# Designing a nanobody against a Streptomyces peptidoglycan-binding domain

The target is a peptidoglycan-binding domain-containing protein from Streptomyces.

Target sequence: MSVLSEGARGPEVEDLQRRLKRSLCLCYLLGPVNGVYDRNVTRAVSSYQASRKVEGDANGVYGINTRRALEAETS

Starting nanobody, numbered sequentially along its chain: QVQLQESGGGLVQSGGSLRLSCAASRNIRDFLAMGWYRQAPGNQRELVASISSRGITDYVDSVKGRFTISRDIAENTVYLQMNSLNPEDTAVYYCKGATLEYGEFNDYWGKGTQVTVSS

Predicted complex (target, then binder):
């Protein structure tokens, strides 16, 4: 179980990017699925957290609460 | 194969305006979203503005109130109207489109157009 934040790379970031593109927040529709957690992913995660009123994780950080919400929405 | 072609870049004085165009080789209603990124020297390519297939727009904070994204479906073109330009807006601007076809996301980029804002 990993918390993802700016600078992270790999398959878990790819999965995050795909889920953000499928989410109803429409916060990452243009974003690439390239496995790189860059500033654009940070902004998209922050937007998702705000739109879904996710609490408990740092702003723009894909922690357990944000993961739980996004995975439930995109399962 | 999708091609995106930008135009409208150039040199403009601070306070001025430019309108960028992005012509697509296929129906722009086929995209989940289209939009504009920019990259200044030494920086990452970053989102500027986007418009979804349903017409919902999004802007980064630094351009809100100054930039407007729009589209003309009949002309297969997406526009970025840039007003009140300042030197910090200097960058190469890239048109981008994203599709979802047969469960796969695909990205398409234009070649970029230079925008230079002088003081």
């Amino acid at each position: 179980m990993s918390v993802l934040s700016e600078g992270a790379r790999g398959p878990e970031v790819e999965d995050l990017q795909r889920r953000l593109k499928r989410s109803l927040c429409l916060c990452y529709l243009l974003g690439p699925v390239n496995g790189v957690y860059d500033r654009n992913v940070t902004r998209a995660v922050s937007s998702y957290q705000a739109s879904r009123k996710v609490e408990g994780d740092a702003n723009g950080v894909y922690g357990i609460n944000t993961r739980r919400a996004l995975e439930a929405e995109t399962s | 194969q999708v091609q995106l072609q930008e135009s409208g870049g150039g040199l403009v004085q601070s306070g001025g305006s430019l309108r960028l165009s992005c012509a697509a080789s296929r129906n722009i209603r086929d995209f989940l979203a289209m939009g504009w990124y920019r990259q200044a020297p030494g920086n990452q390519r970053e989102l500027v503005a986007s418009i979804s297939s349903r017409g919902i727009t999004d802007y980064v904070d630094s351009v809100k109130g100054r930039f407007t994204i729009s589209r003309d479906i009949a002309e297969n073109t997406v526009y970025l109207q840039m007003n009140s330009l300042n030197p910090e807006d200097t960058a190469v601007y890239y048109c981008k489109g994203a599709t979802l076809e047969y469960g796969e996301f695909n990205d398409y980029w234009g070649k970029g157009t230079q925008v230079t804002v002088s003081s």

Every structure and binding effect described here is computed rather than measured.

## 1. G35W+F105Y+D107N

Is G35W+F105Y+D107N expected to increase the binder's affinity?

Prediction: No, a large decrease is expected. In the starting design, our first incumbent, G35 in CDR1 grazes target L30. In CDR3, F105 rests against target K21, and D107 brushes target K21 and L30 to P32. The mutant cannot be placed reliably, so its contacts are unknown, though tryptophan may crowd target L30.

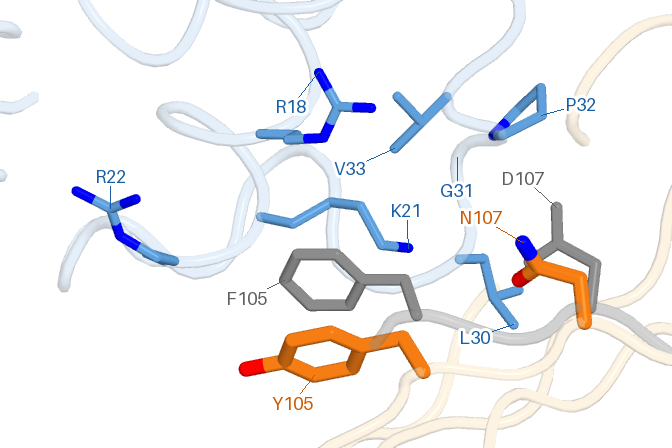
F105Y+D107N overlaid on the incumbent's pose, with old side chains gray, new ones orange, and target residues, including K21, L30 and P32, blue. These views use one predicted model apiece and draw its polar contacts as dashes; the description keeps to bonds found in a majority of the models.

## 2. S50Y+S52K+D107N

What does S50Y+S52K+D107N do to predicted affinity?

Prediction: It reduces it sharply. The incumbent's CDR2 serines lie by two target leucines, S50 against L30 and S52 just reaching L29. Longer side chains may not fit there, but the mutant has no dependable pose to confirm that.

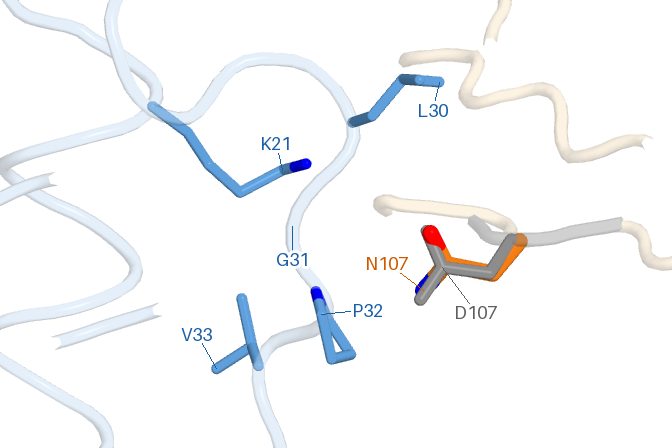
D107N overlaid on the incumbent's pose, with target K21 and L30 to V33.

## 3. G35D+K96A+D107G

Does G35D+K96A+D107G leave modelled affinity intact?

Prediction: No, affinity drops steeply, and no clear binding mode emerges. The incumbent's K96, in CDR3, lies against target L30 and hydrogen-bonds to its backbone. Alanine cannot make that bond, and G35D brings a charge near the same greasy leucine. Any of the substitutions could be responsible.

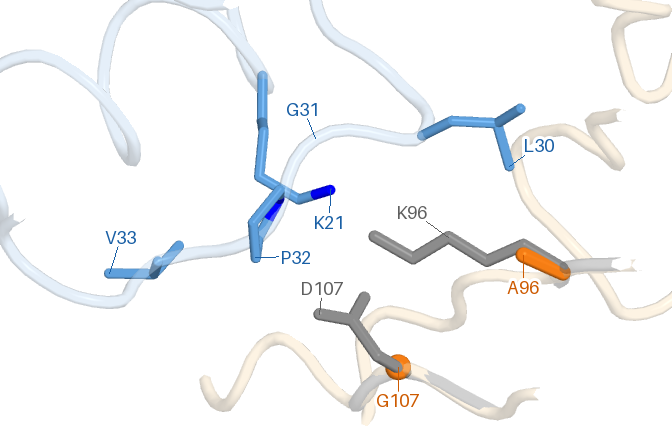
K96A+D107G overlaid on the incumbent's pose, with target K21 and L30 to V33.

## 4. G35N+F105Y

What does G35N+F105Y do to the modelled interaction?

Prediction: It loosens it greatly, leaving the binder's placement uncertain. F105Y adds a hydroxyl to the ring beside target K21, while G35N adds a polar side chain near target L30. Tryptophan, aspartate and asparagine have all fared badly at binder position 35, hinting that it needs glycine, although none is tested alone.

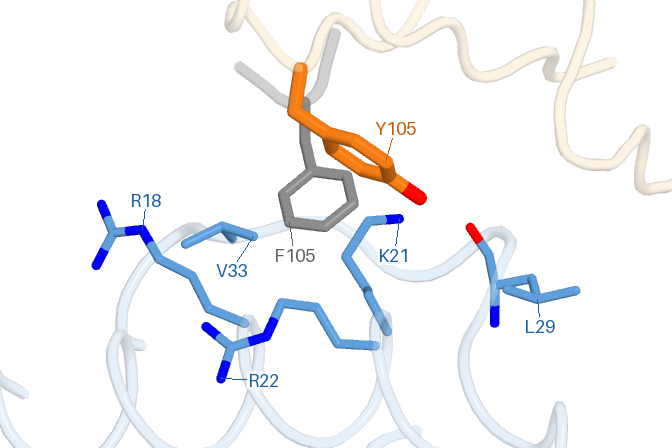
F105Y overlaid on the incumbent's pose, with target R18, K21 and R22.

## 5. A33Y+F105E

Is the A33Y+F105E mutant predicted to bind better than the incumbent?

Prediction: No, it binds far worse, with no trustworthy pose. The incumbent's A33, in CDR1, nestles against target L29 and L30, where tyrosine may be too large. Glutamate looks like a natural partner for target K21, but F105E also removes a ring that can cover lysine's hydrocarbon stem.

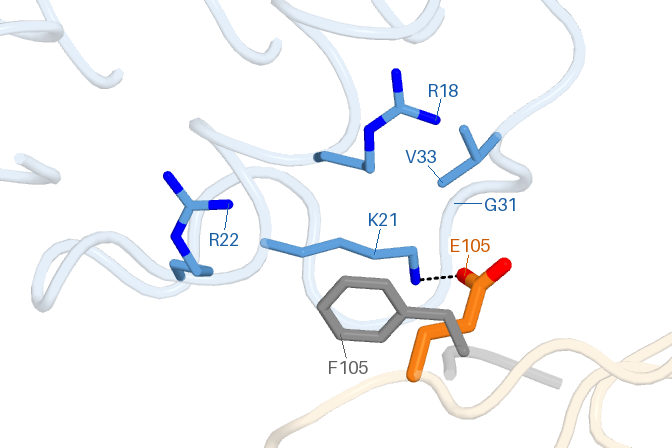
F105E with target R18, K21 and R22.

## 6. A33G+K96S

What's the likely effect of A33G+K96S?

Prediction: Likely a large gain in binding, and this mutant becomes the incumbent. Both positions actually give up contact: G33 only skims target L29 and L30, and S96 loses lysine's hydrogen bond and close packing with target L30.

The gains appear elsewhere. Binder framework residue Q44 now lies against target R39 and hydrogen-bonds to its backbone, while binder D107 forms a salt bridge with target K21. Trimming side chains plausibly lets the whole nanobody settle better, though neither substitution can take sole credit.

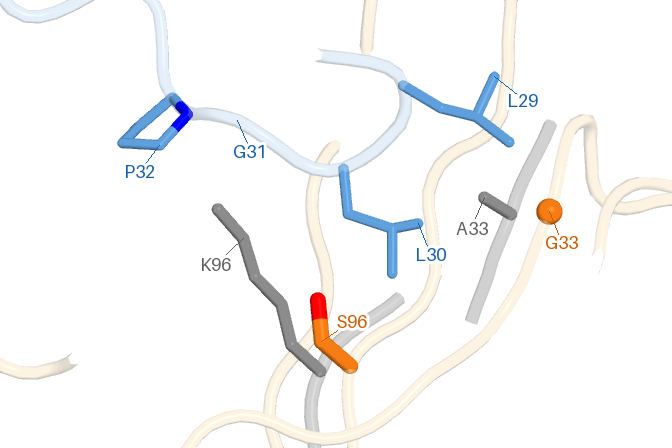
A33G+K96S with target L29 to P32.

## 7. G97F+F105Y+D107A

Is G97F+F105Y+D107A expected to increase affinity over the new incumbent?

Prediction: No, a large decrease is expected. D107A removes the charge that pairs with target K21, F105Y alters the ring against target K21 and R22, and G97F adds bulk where glycine grazes target L30. The mutant's own contacts cannot be read with confidence.

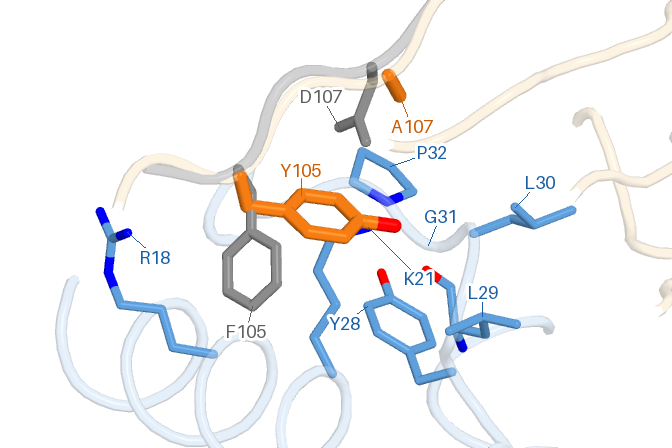
F105Y+D107A overlaid on the incumbent's pose, with target R18, K21 and Y28 to P32.

## 8. Y59K+F105Y+D107Y

What does Y59K+F105Y+D107Y do to computed affinity?

Prediction: It reduces it greatly, and no reliable pose results. The incumbent's Y59 hydrogen-bonds to target R43 through its own backbone, which lysine could in principle still do. The tyrosines replace both the ring and the acid beside target K21. Every mutant carrying F105Y has fared badly, but always with other substitutions present.

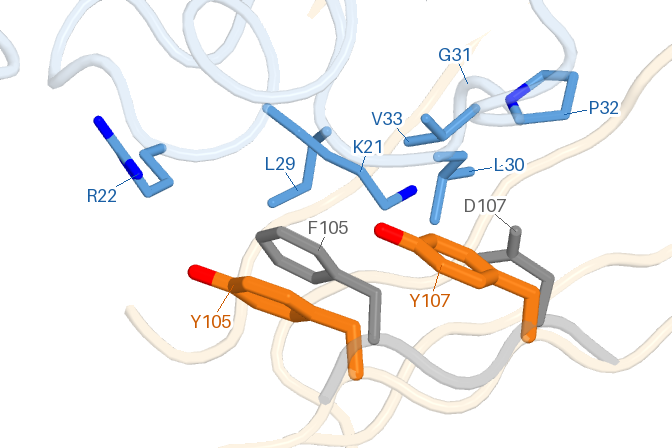
F105Y+D107Y overlaid on the incumbent's pose, with target K21, R22 and L29 to V33.

## 9. G33F+S50L+Y59Q

Does G33F+S50L+Y59Q leave predicted affinity intact?

Prediction: No, affinity falls a long way. In the incumbent, G33 and S50 face the target's L29 and L30 patch, and Y59 makes its backbone bond to target R43. Hydrophobic side chains suit leucines only if there is room. Crowding is a reasonable guess here, as the mutant finds no convincing fit.

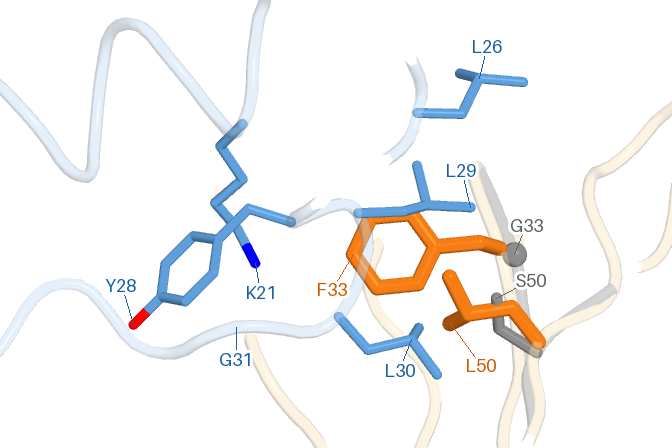
G33F+S50L overlaid on the incumbent's pose, with target L26, L29 and L30.

## 10. I56R+S96K

What does I56R+S96K do to the computed interaction?

Prediction: It loosens it substantially. Locally, things look good: R56 keeps isoleucine's contact with target L26 and adds a hydrogen bond to the backbone of target L24, while K96 regains its bond and packing with target L30. But binder Q44 lets go of target R39, and binder R45 loses its backbone bond to target N40. The local gains may come at the framework's expense.

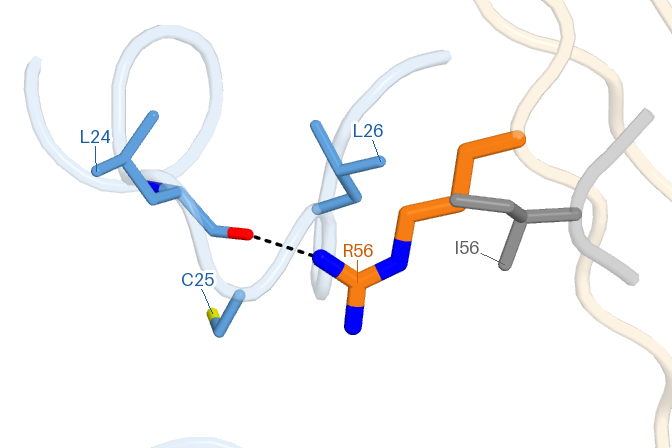
I56R with target L24, C25 and L26.

## 11. L32Y+G33S

Is the L32Y+G33S mutant a better predicted binder than the incumbent?

Prediction: No, it binds far worse. Two glancing contacts become close ones: Y32 meets target K21 and L29, S33 meets target L29 and L30, and each hydrogen-bonds to the target backbone. Binder L47 and S96 also close in on target L30, and binder F105 on target V33. These added contacts do not explain the loss.

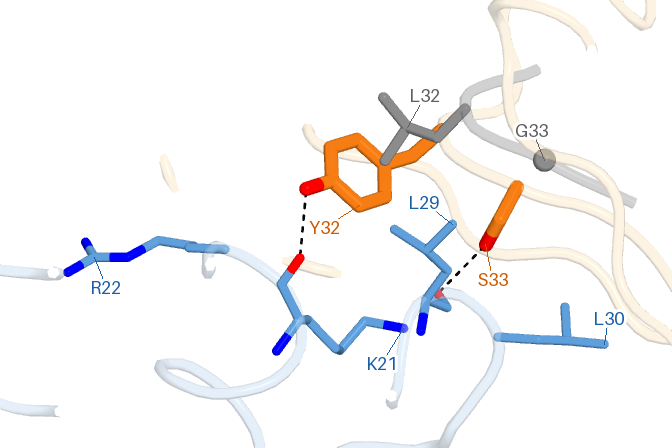
L32Y+G33S with target K21, R22, L29 and L30.

## 12. D58E+S96M

What's the likely effect of D58E+S96M?

Prediction: Likely a large loss in binding. M96 sits more snugly on target L30 than serine does, but E58 gives up aspartate's salt bridge to target R43 and merely brushes target C25 and L26. Binder Y59 loses its backbone bond to that arginine too. Glutamate keeps the charge, so its extra length may spoil the geometry.

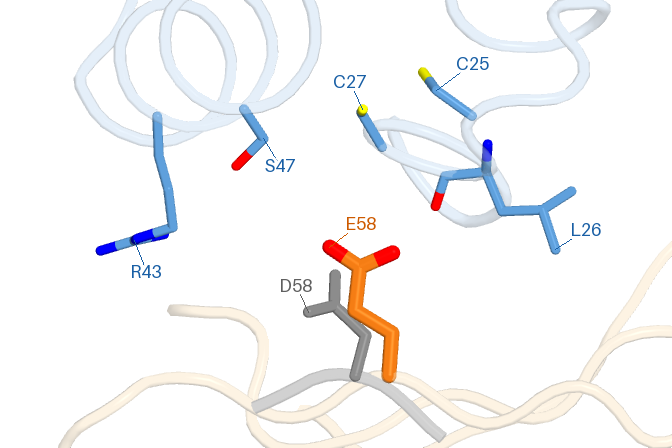
D58E with target C25, L26 and R43.

## 13. D58E+S96K

Does D58E+S96K leave computed affinity intact?

Prediction: No, affinity drops sharply. E58 again misses target R43. K96 recovers its bond and packing with target L30, while binder Q44 loses target R39 and binder L47 loses its backbone bond to target N40. The Q44 contacts are also absent from the starting design and mutant 10, suggesting that lysine at 96 keeps the framework from seating fully.

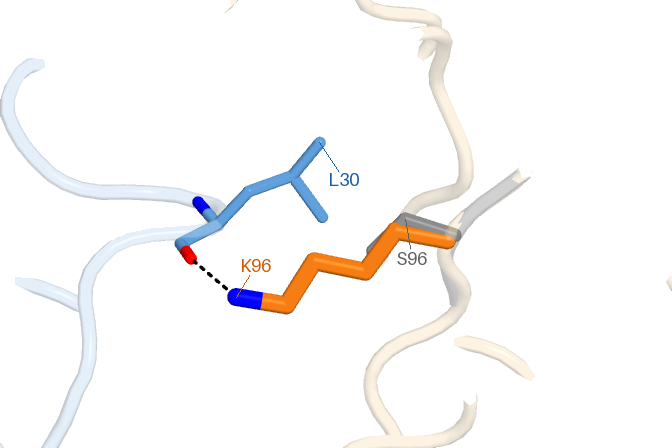
S96K with target L30, the incumbent overlaid on the mutant's pose.

## 14. A98V+F105L

What does A98V+F105L do to the predicted interaction?

Prediction: It loosens it, though less severely than the preceding mutant does. V98 presses against target L29 and L30, which alanine only skims. L105 keeps target K21 but loses target R22, and binder Q44 no longer lies snugly on target R39. Leucine may cover this helical patch less well than phenylalanine's broad ring, though valine could share the blame.

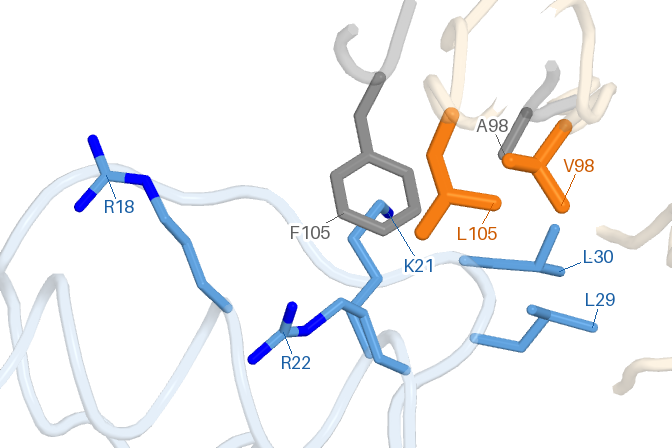
A98V+F105L with target K21, R22, L29 and L30.

## 15. G33V+A98E+F105D

Is the G33V+A98E+F105D mutant expected to bind better than the incumbent?

Prediction: No, it binds much worse, and its pose is unresolved. The incumbent's small G33 and A98 lightly touch target L29 and L30, where added bulk and charge may be unwelcome. F105D removes the ring against target K21 and R22. As in mutant 5, offering this basic patch an acid does not rescue the design.

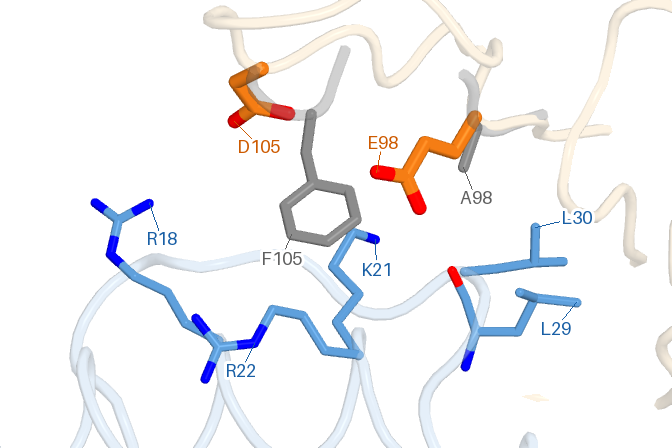
A98E+F105D overlaid on the incumbent's pose, with target K21, R22, L29 and L30.

## 16. I56F+G97S+D107N

Is I56F+G97S+D107N expected to increase affinity?

Prediction: Yes, an increase is expected, and all three substitutions join the incumbent. N107 trades the salt bridge with target K21 for a hydrogen bond to the backbone of target L30 and contact with target P32. Unlike a charged aspartate, asparagine can donate a hydrogen bond, which may suit this loop. Binder F105 also gains target V33.

Meanwhile, F56 loses target L26 without finding a steady partner, and S97, like glycine, only grazes target L30. D107N is the tempting explanation, but it is not isolated here and also appears in the much poorer mutants 1 and 2.

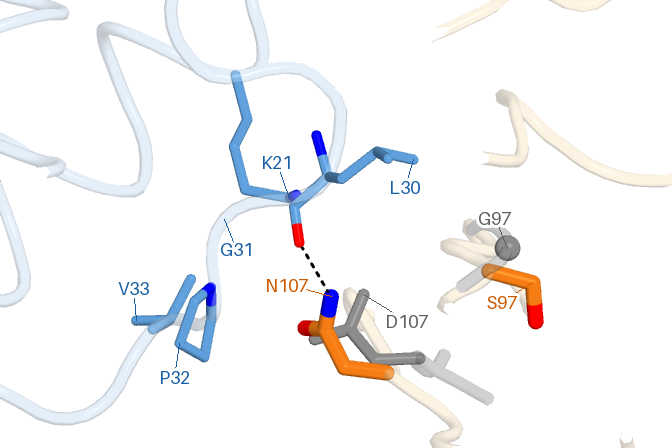
G97S+D107N with target K21 and L30 to V33.

## 17. S96W+S97M

What does S96W+S97M do to modelled affinity?

Prediction: It reduces it drastically, leaving no credible pose. Both of the incumbent's serines make only slight contact with target L30. Two bulky replacements may overfill that space or reshape the base of CDR3.

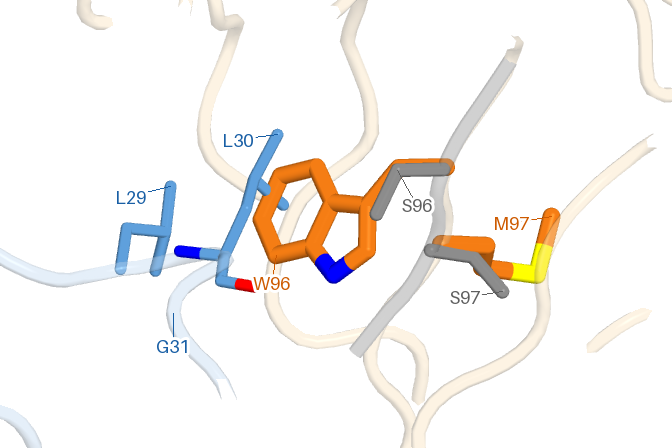
S96W+S97M overlaid on the incumbent's pose, with target L29, L30 and G31.

## 18. L32K+I51H+S97N

What's the likely effect of L32K+I51H+S97N?

Prediction: Likely a large loss in binding. K32 engages target L29 more closely than leucine does, H51 loses a faint contact with it, and N97 still just skims target L30. Binder A98 and F105 move onto target L29, leaving target L30 and V33 respectively. Binder N107 gains a hydrogen bond to target K21, but binder V60 loses target R43. This shift toward target L29 may cost more than it returns.

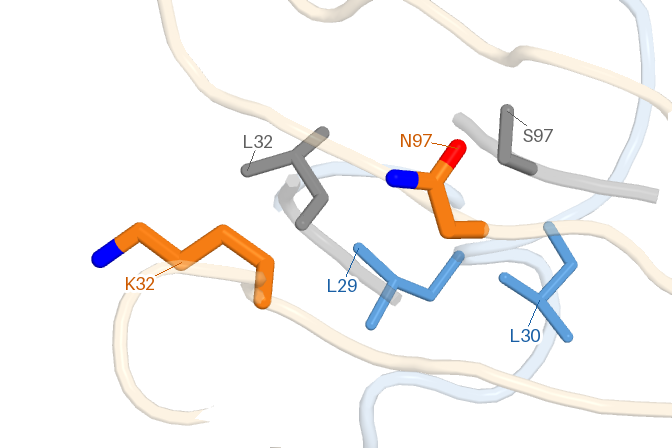
L32K+S97N with target L29 and L30.

## The best design

The best design overall is mutant 16, which carries A33G+I56F+K96S+G97S+D107N. It is predicted to bind far better than the starting nanobody, and its interface is modelled with confidence.

Final sequence: QVQLQESGGGLVQSGGSLRLSCAASRNIRDFLGMGWYRQAPGNQRELVASISSRGFTDYVDSVKGRFTISRDIAENTVYLQMNSLNPEDTAVYYCSSATLEYGEFNNYWGKGTQVTVSS

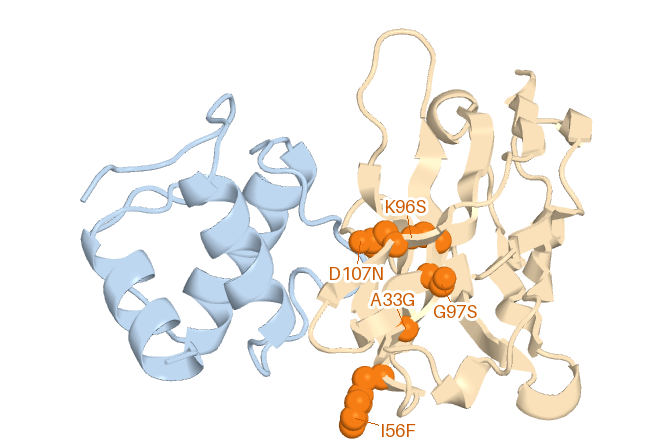
The final complex, with the target pale blue, the binder pale orange, and side chains that differ from the start as orange spheres.

## What this target wants from a binder

The predictions favor a binder that surrounds target L30 while leaving it room. Binder Y37, S50 and A98 supply the packing, with an aromatic ring and two small side chains. Nearby, the favored design has glycine at 33 and 35 and serine at 96 and 97. Further along CDR3, it uses phenylalanine at 105 to cover target K21, R22 and V33, and a neutral amide at 107 to bond to the backbone of target L30 and rest on target P32.

They also favor keeping the framework seated on the target helix bearing R39, N40 and R43. Binder Q44 and the acidic E46 hold target R39, the backbones of binder R45 and L47 bond to target N40, and the compact, hydrophobic binder V60 meets target R43.

They argue against bulk or charge at the small positions around target L30, replacing binder F105, and lengthening binder D58 to glutamate, although all of this is inferred from combined substitutions. Above all, they discourage chasing local contacts at the expense of the overall fit: here, a binder that gives up a hydrogen bond can be predicted to bind far better.